# Reshaping a minibinder for THEM4, swap by swap

The target was the acyl-coenzyme A thioesterase THEM4.

Target sequence: MLSDDDVKWLETPQPGWSALRLPHMILEDSFVSGDSSGRRLSLRFFRHDPDRSLRAKVIFGPGTQGPPGHAHGGSMAAVLDDAMGGAAWMQGHPVVAAELTARFKTMLPLGARCVVEAWVSAVDGRKVRVAGRLRQGDGDTVFAEGEALFITLDPKKFGVLTSEASRIFSELDEGTS

Starting binder sequence: GEERFRSRRENFAEIFIEMMQRIREVKEKILRKMRSSDDSSESRERLEKQLRKLEKLVRMFQRVFEEDFEDVFNQ

The two are predicted to dock like this:
């Protein structure tokens, strides 16, 4: 269970950050960001306004344990993946992951308040490269670094999808009165 | 309408996010109506039809993601 202080910390942007919504935060049962219990991962996403990179506040709950008292490396990698994907989405690239690399630097104690930083490093056609860093929230310790290759959705397929969605919503609004 | 306005209207990521939010809102509204609805079979059937339309939309999203992934890695 997250304490009230932990929830407040998660929800409070640092100076220069704006609140941000991402598709993986909206889906029910999202593996990384959908746990409201506080047992696993608790995340809030923000935009870093000066450079338009992504920031996330993260608390690793007891259900993320790998080594005794510390977060499983897979949970750290999953957090980096979500944040790096979010950075691409925030820059207007609707993407899915193709490659993920995580480099673990320091053991992450359960309950730690962490910040993820993620930013697009290169764009080449449908390929979007993103980097990330998982660090102590109120300090200089780096727990892990990440690099990823993402692939953008085909604009033609996405345009068809949005057109169909508009039609369905019009039908549902017509039927809800 | 400047460059910022055009970018927002052509930003498919933002459109996708808004659409997913709308799906969630409509789904929650339908589910609330189903919980408050008595055993009227006609009202329940209408709400279930609406849910099926939302599920069809979600399946279309899933297929688009699946197809794009295969296209990239099979080339």
């Amino acid at each position: 269970m997250l304490s009230d202080d932990d929830v407040k910390w998660l929800e409070t942007p640092q100076p220069g950050w704006s609140a941000l919504r991402l598709p993986h935060m909206i889906l029910e049962d999202s593996f990384v960001s959908g746990d409201s219990s506080g047992r696993r991962l608790s995340l809030r996403f923000f935009r870093h306004d000066p450079d338009r990179s992504l920031r996330a506040k993260v608390i690793f709950g007891p259900g993320t344990q790998g080594p005794p008292g510390h977060a499983h490396g897979g949970s750290m990698a999953a957090v980096l993946d979500d944040a790096m994907g979010g950075a691409a989405w925030m820059q207007g690239h609707p993407v899915v992951a193709a490659e993920l690399t995580a480099r673990f630097k320091t053991m992450l104690p359960l309950g730690a308040r962490c910040v993820v930083e993620a930013w697009v490093s290169a764009v080449d056609g449908r390929k979007v490269r993103v980097a990330g860093r998982l660090r102590q929230g109120d300090g200089d310790t780096v727990f892990a670094e990440g690099e990823a290759l993402f692939i953008t959705l085909d604009p033609k397929k996405f345009g068809v999808l949005t057109s169909e969605a508009s039609r369905i919503f019009s039908e549902l609004d017509e039927g809800t009165s | 309408g400047e460059e910022r306005f055009r970018s927002r209207r052509e930003n498919f990521a933002e459109i996708f996010i808004e659409m997913m939010q709308r799906i969630r809102e409509v789904k929650e509204k339908i589910l609330r109506k189903m919980r408050s609805s008595d055993d009227s079979s006609e009202s329940r059937e209408r709400l279930e039809k609406q849910l099926r339309k939302l599920e069809k939309l979600v399946r279309m999203f899933q297929r688009v993601f699946e197809e794009d992934f295969e296209d990239v890695f099979n080339q």

All structures and binding effects here were predicted by computer, not measured.

## Round 1: Arg24

We began in the binder's first helix, with a swap of arginine 24 to lysine. The arginine rested against the target's Ile26.

The variant ranked better and became the baseline, the design that following swaps were made on and compared with. Lys24 kept both the positive charge and the Ile26 contact, so the contacts left this gain unexplained.

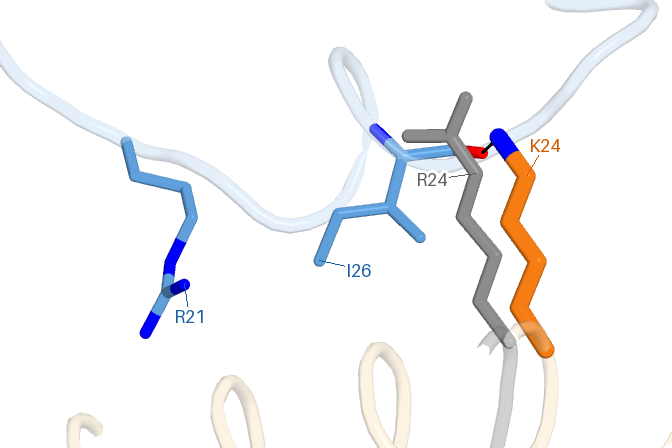
Arginine 24 to lysine, with the old side chain in gray, the new one in orange and the target's Arg21 and Ile26 in blue. In every panel, a dashed line is a polar contact in that particular model; the text follows the consensus of the predictions, so the two can differ.

## Round 2: Phe5 and Phe16

Next came phenylalanine 5 to arginine, together with phenylalanine 16 to lysine. Phe5 had no lasting partner, while Phe16 nestled among the target's Trp89, Phe158 and Leu161.

The pair came out far behind in the prediction and was dropped. The binder could no longer be placed reliably. Putting a charge into that greasy cluster was the likely cause, though neither swap was tested alone.

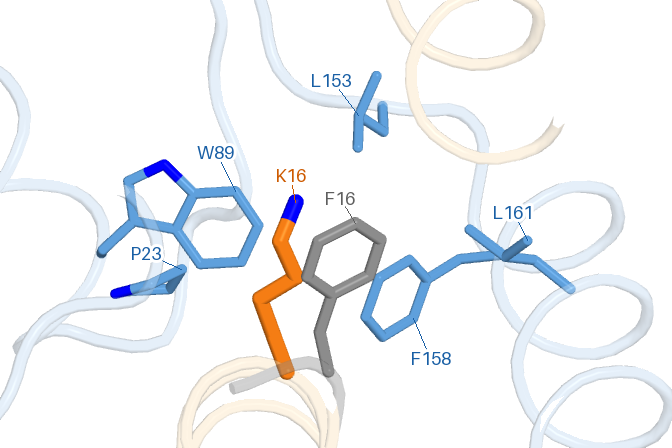
Phenylalanine 16 to lysine, with the target's Trp89, Phe158 and Leu161.

## Round 3: Phe12 and Lys53

This round combined phenylalanine 12 to leucine with lysine 53 to asparagine. Phe12 touched the target's Phe158, and Lys53 formed a salt bridge with its Glu171.

The design ranked about the same, so the baseline stood. Leu12 reached the target's Pro94 as well as Phe158, while Asn53 only grazed its Ile168 and Glu171. The binder's Ile15 and Met19 also gained contacts, so extra packing may have offset the lost bridge.

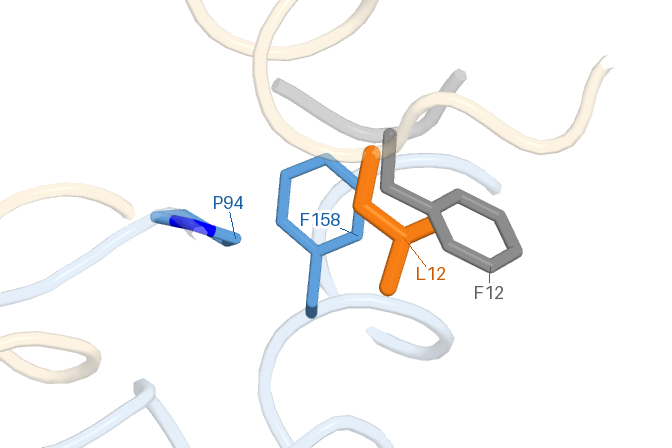
Phenylalanine 12 to leucine, beside the target's Pro94 and Phe158.

## Round 4: Val72

In the binder's tail, the swap was valine 72 to glutamate. The valine leaned on the target's Ile151.

The change was predicted to be harmless, with no gain to carry forward. Glu72 stayed against Ile151 and added a salt bridge to the target's Arg126. Surface charges are already well served by water, which may be why pairing them earned nothing.

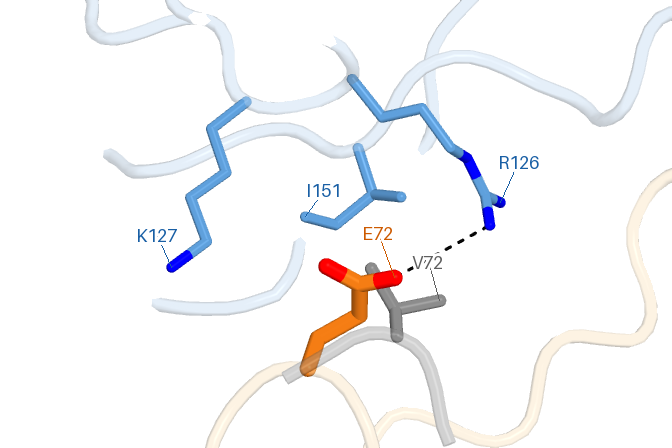
Valine 72 to glutamate, near the target's Arg126, Lys127 and Ile151.

## Round 5: Phe16

What about phenylalanine 16 to tyrosine? This added just a hydroxyl to the ring lying against the target's Trp89, Phe158 and Leu161.

It underperformed in silico and was discarded, with no dependable bound structure to inspect. Taken with the earlier lysine, it suggested that this site disfavored polar groups, which are costly to bury without a partner.

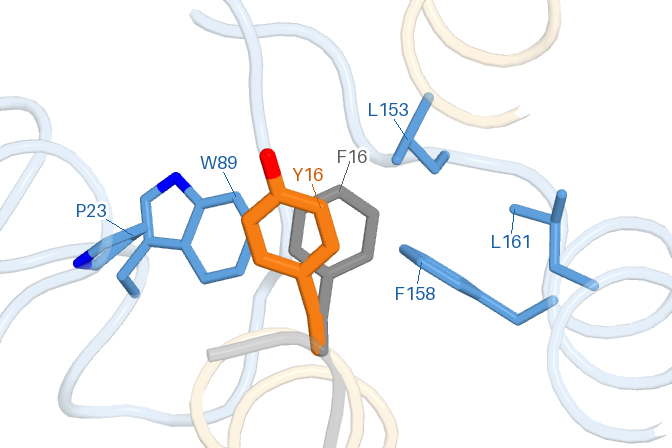
Phenylalanine 16 to tyrosine, among the target's Trp89, Phe158 and Leu161.

## Round 6: Arg22

The next swap was arginine 22 to methionine. The arginine lay along the target's Phe169 and paired with its Asp173.

The prediction came out level, and arginine stayed. Met22 preserved the Phe169 contact without the salt bridge, suggesting that this charge pair contributed little.

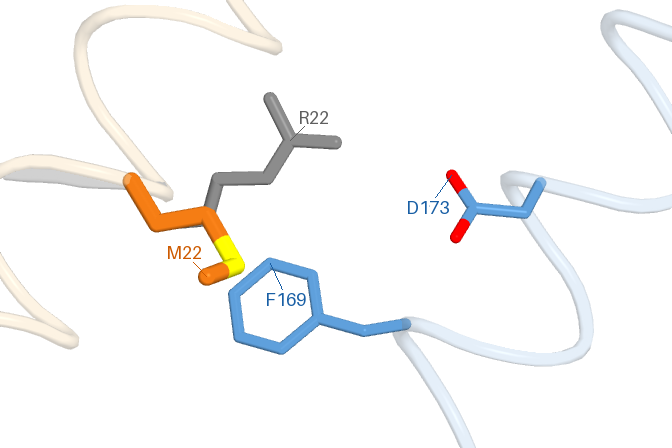
Arginine 22 to methionine, beside the target's Phe169 and Asp173.

## Round 7: Val26 and Phe69

Valine 26 to alanine arrived with phenylalanine 69 to methionine. Val26 skimmed the target's Phe169 and Leu172, while Phe69, in the second helix, covered the target's strand residues Val96, Ala98 and Ile151.

The pair ranked alongside the baseline and was not kept. Ala26 just brushed Phe169, and Met69 held only Val96. Full coverage of that strand patch was apparently dispensable.

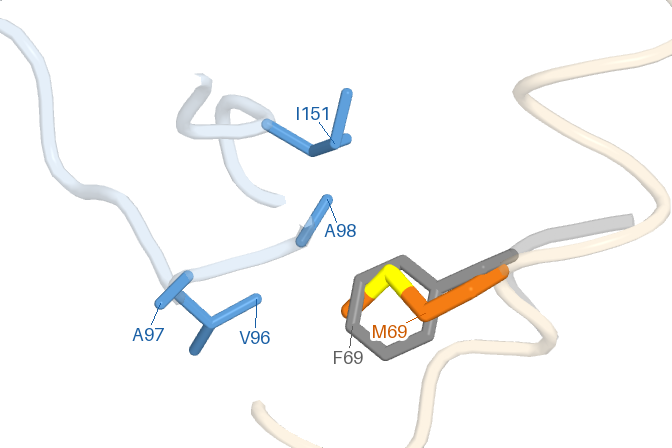
Phenylalanine 69 to methionine, with the target's Val96, Ala98 and Ile151.

## Round 8: Val64

Also in the second helix came valine 64 to asparagine. The valine sat against the target's Leu153, Lys157 and Leu161.

This swap was expected to reduce affinity and was set aside. No trustworthy arrangement of the complex emerged, but a polar amide was plausibly a poor match for two leucines.

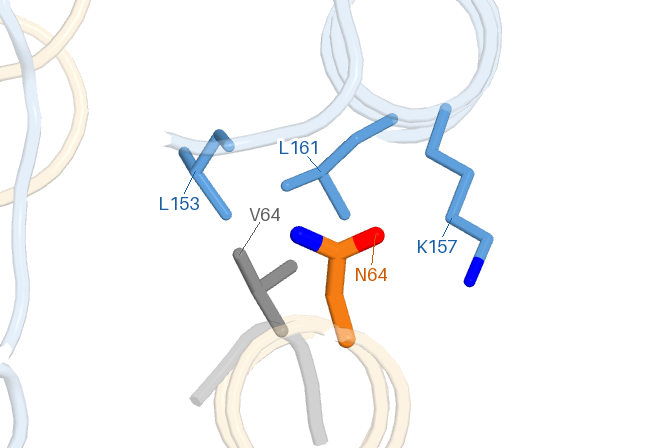
Valine 64 to asparagine, among the target's Leu153, Lys157 and Leu161.

## Round 9: Phe12

We returned to the first helix for phenylalanine 12 to methionine. The old ring's partner was the target's Phe158.

Methionine came out ahead in the prediction and joined Lys24 in the baseline. It kept Phe158 and added the target's Pro94, perhaps because a flexible chain fitted between them more easily. Leucine had also reached Pro94 without a gain, but its companion swap clouded that comparison.

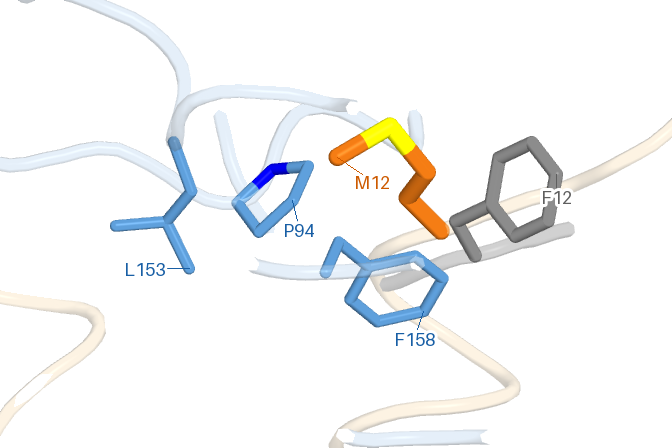
Phenylalanine 12 to methionine, near the target's Pro94, Leu153 and Phe158.

## Round 10: Gln50 and Leu57

Here the swaps were glutamine 50 to leucine and leucine 57 to lysine. Gln50 touched the target's Leu172 and hydrogen-bonded to its Gly175 backbone. Leu57 lay against a target helix at Ala165, Ile168 and Phe169.

The combination was predicted to be harmful, and the baseline held. Leu50 touched Gly175 without the hydrogen bond, while Lys57 kept only Ile168 and sat near the target's positive Arg167. The binder's Ile23 and Met60 lost contacts too. Repulsion, poorer packing and the missing bond could each have contributed.

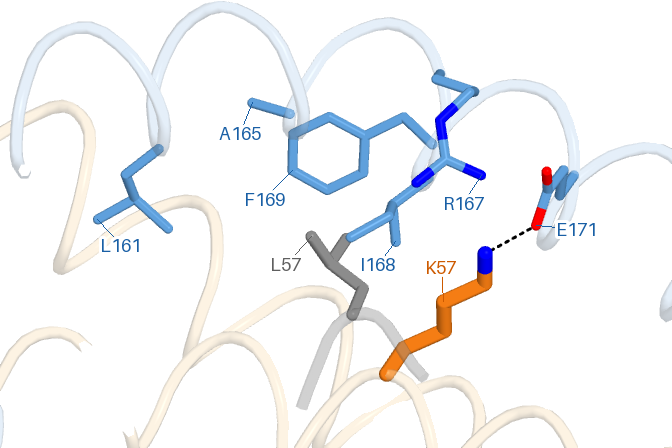
Leucine 57 to lysine, with the target's Ala165, Arg167, Ile168 and Phe169.

## Round 11: Met20 and Val72

Methionine 20 to leucine was paired with a repeat of valine 72 to glutamate. Met20 contacted the target's Pro23, Ile26 and Leu27, and Val72 its Ile151.

The variant performed much like the baseline in silico and was left behind. Leu20 gave up Leu27, and this time Glu72 merely skirted the target's Arg126 and Lys127. Both positions seemed forgiving.

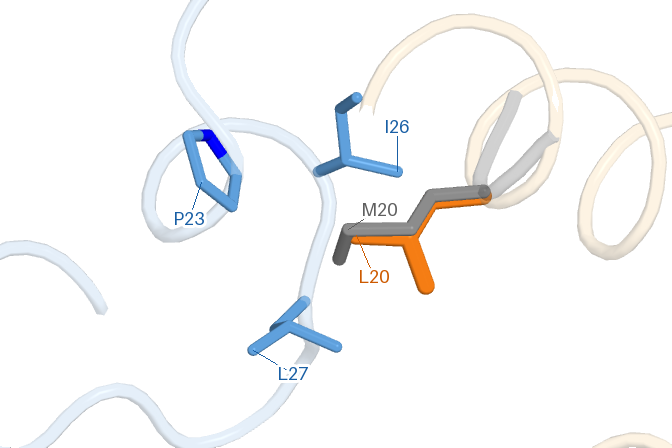
Methionine 20 to leucine, beside the target's Pro23, Ile26 and Leu27.

## Round 12: Arg46

Then came arginine 46 to glutamine. The arginine made only glancing contact with the target's Gly175.

The ranking hardly moved, so the baseline remained. Gln46 found no consistent partner, and probably little was at stake on this fringe of the interface.

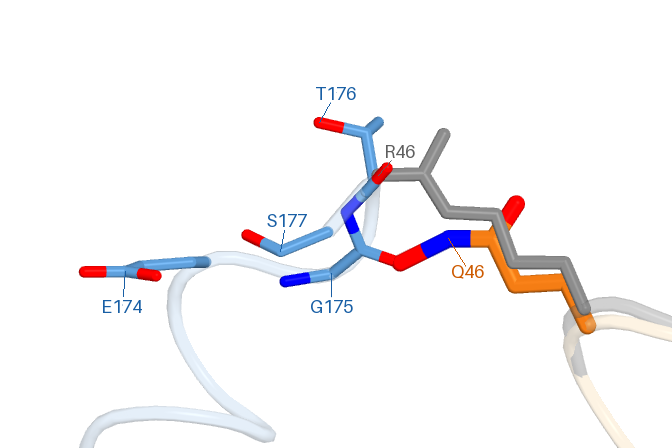
Arginine 46 to glutamine, near the target's Glu174, Gly175 and Thr176.

## Round 13: Met20 and Arg22

Two aromatics entered together, through methionine 20 to tyrosine and arginine 22 to tryptophan. Met20 touched the target's Pro23, Ile26 and Leu27, and Arg22 its Phe169 and Asp173.

The pair was predicted to be neutral and was not adopted. Tyr20 retained Ile26 and Leu27, and Trp22 retained Phe169, while the binder's Phe16 and Ile17 shed some contacts. The larger rings seemed to fit without finding anything new to grip.

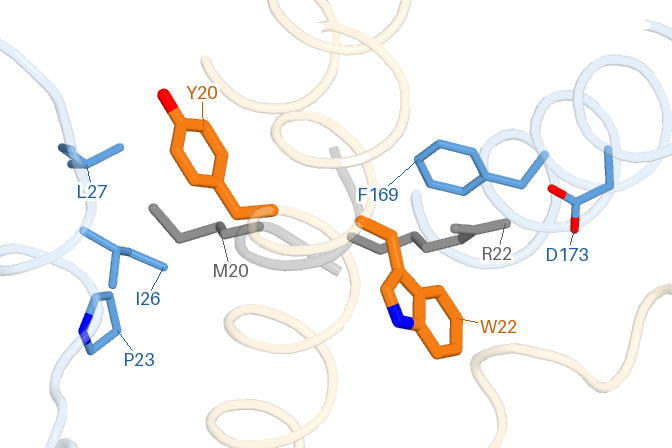
Methionine 20 to tyrosine and arginine 22 to tryptophan, with the target's Ile26, Leu27, Phe169 and Asp173.

## Round 14: Arg63

The following swap was arginine 63 to tyrosine, where the old side chain scarcely reached the target's Lys157.

It ranked roughly even, and arginine was retained. Tyr63 settled against Lys157, and the binder's Met60 and Phe73 picked up the target's Val160 and Glu99, respectively. Added contacts alone evidently did not guarantee a better prediction.

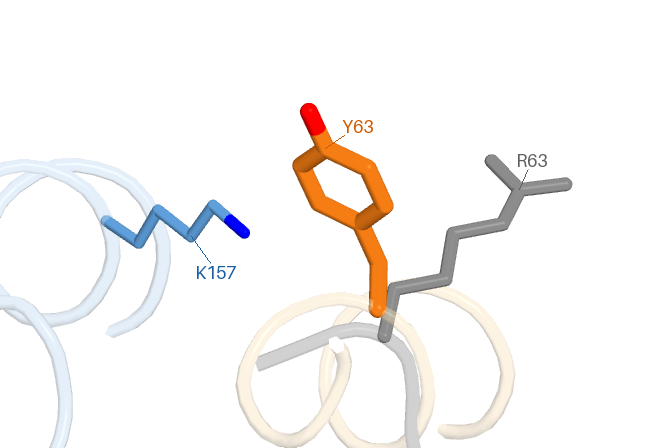
Arginine 63 to tyrosine, beside the target's Lys157.

## Round 15: Phe61 and Asp68

Phenylalanine 61 to valine came with aspartate 68 to serine. Phe61 pressed on the target's Leu161. Asp68 had no stable contact in this baseline, although in the starting design it had paired with the target's Arg126 and Lys157 and sat near its negative Asp154.

This design outperformed the baseline by a wide margin in silico and replaced it. Val61 still touched Leu161, and Ser68 made a backbone hydrogen bond to Arg126. Contacts also shifted along the first helix, where Met12, Ile15 and Met19 gained the target's Pro155, Thr162 and Ala165, respectively, while Phe16, Met19 and Met20 gave up some packing.

Less bulk at position 61 may have let the helices reseat, and removing the charge at 68 may have eased the approach to Asp154. Because the swaps came together, neither could take the credit alone.

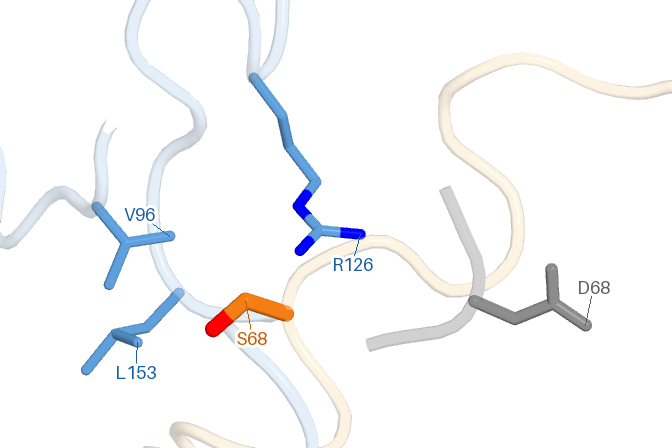
Aspartate 68 to serine, with the old binder laid onto the new pose, near the target's Val96, Arg126 and Leu153.

## Round 16: Lys24

On the new baseline came lysine 24 to tyrosine. By now the lysine only brushed the target's Ile26.

Predicted affinity was essentially unchanged, and lysine stayed. Tyr24 leaned on the target's Leu27 and the binder's Gln21 reached Ile26, but the binder's Ile15, Met19 and Phe73 lost contacts. Gains and losses may have cancelled.

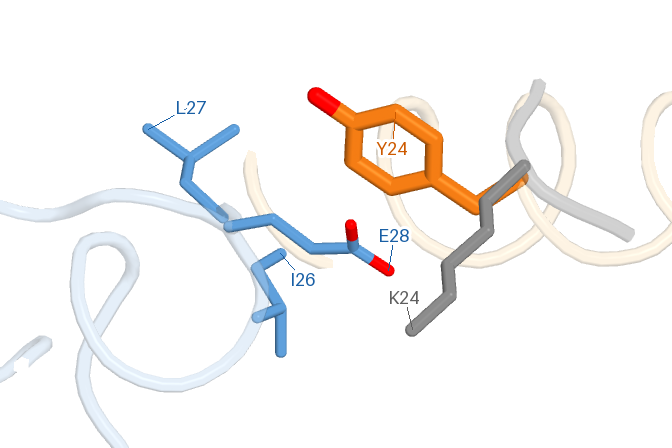
Lysine 24 to tyrosine, near the target's Ile26, Leu27 and Glu28.

## Round 17: Met20 and Val26

Methionine 20 to leucine returned, now with valine 26 to arginine. Met20 lightly touched the target's Ile26 and Leu27, while Val26 rested on its Phe169.

The pair ranked worse and was rejected. Leu20 met the target's Pro23 and Ile26. Arg26 traded Phe169 for a salt bridge with the target's Asp173 and hydrogen bonds to its Thr176 and Leu172 backbone. Meanwhile, the binder's Ala13 lost its backbone hydrogen bond to the target's Gly92, and the binder's Ile15 and Met19 lost packing.

The new polar links may have drawn the helix out of its seat. Leucine's earlier neutral showing cast suspicion on the arginine, but that test had a different baseline and companion swap.

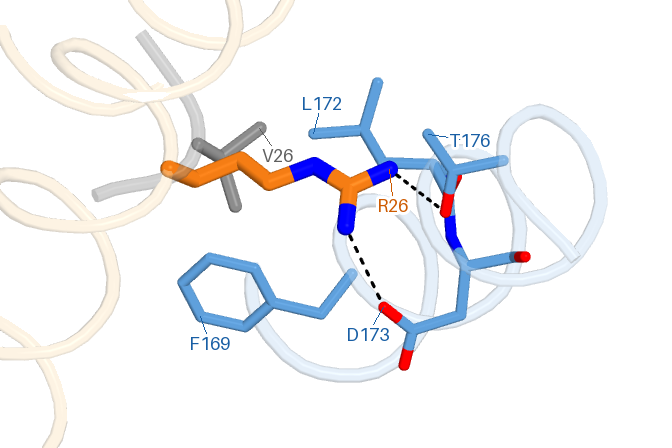
Valine 26 to arginine, with the target's Phe169, Leu172, Asp173 and Thr176.

## What the predictions favored

The best design came from round 15 and ranked far better than the start. It carried arginine 24 to lysine, phenylalanine 12 to methionine, phenylalanine 61 to valine and aspartate 68 to serine.

Final binder sequence: GEERFRSRRENMAEIFIEMMQRIKEVKEKILRKMRSSDDSSESRERLEKQLRKLEKLVRMVQRVFEESFEDVFNQ

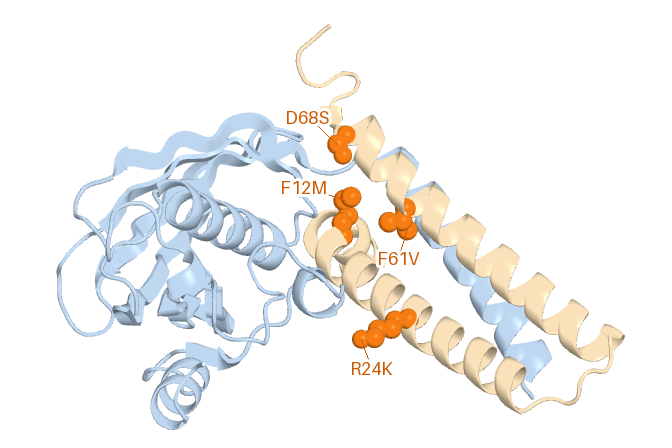
The final complex, with the target in pale blue, the binder in pale orange and side chains that differ from the start as orange spheres.

Against THEM4, the predictions favored a nonpolar face spanning both binder helices. The first offered a flexible Met12 to the target's Pro94 and Phe158, a small Ala13 to its Gly92, and the plain ring of Phe16 to its Trp89 and Phe158, with Met19, Ile23 and Val26 gathered around the target's Phe169. The second set Leu57 against the target's Ala165 and Phe169, Val64 against its Leu153 and Leu161, and Phe65 against its Trp89 and Val96. A compact Val61 together with a small, uncharged Ser68 brought the largest predicted gain.

Binder positions 20, 22, 46, 63 and 72 tolerated the substitutions tried in at least one setting, and extra salt bridges brought no predicted benefit. What the predictions argued against was polarity at binder positions 16 and 64 and, less certainly because those swaps came in pairs, long positive side chains at 26 and 57.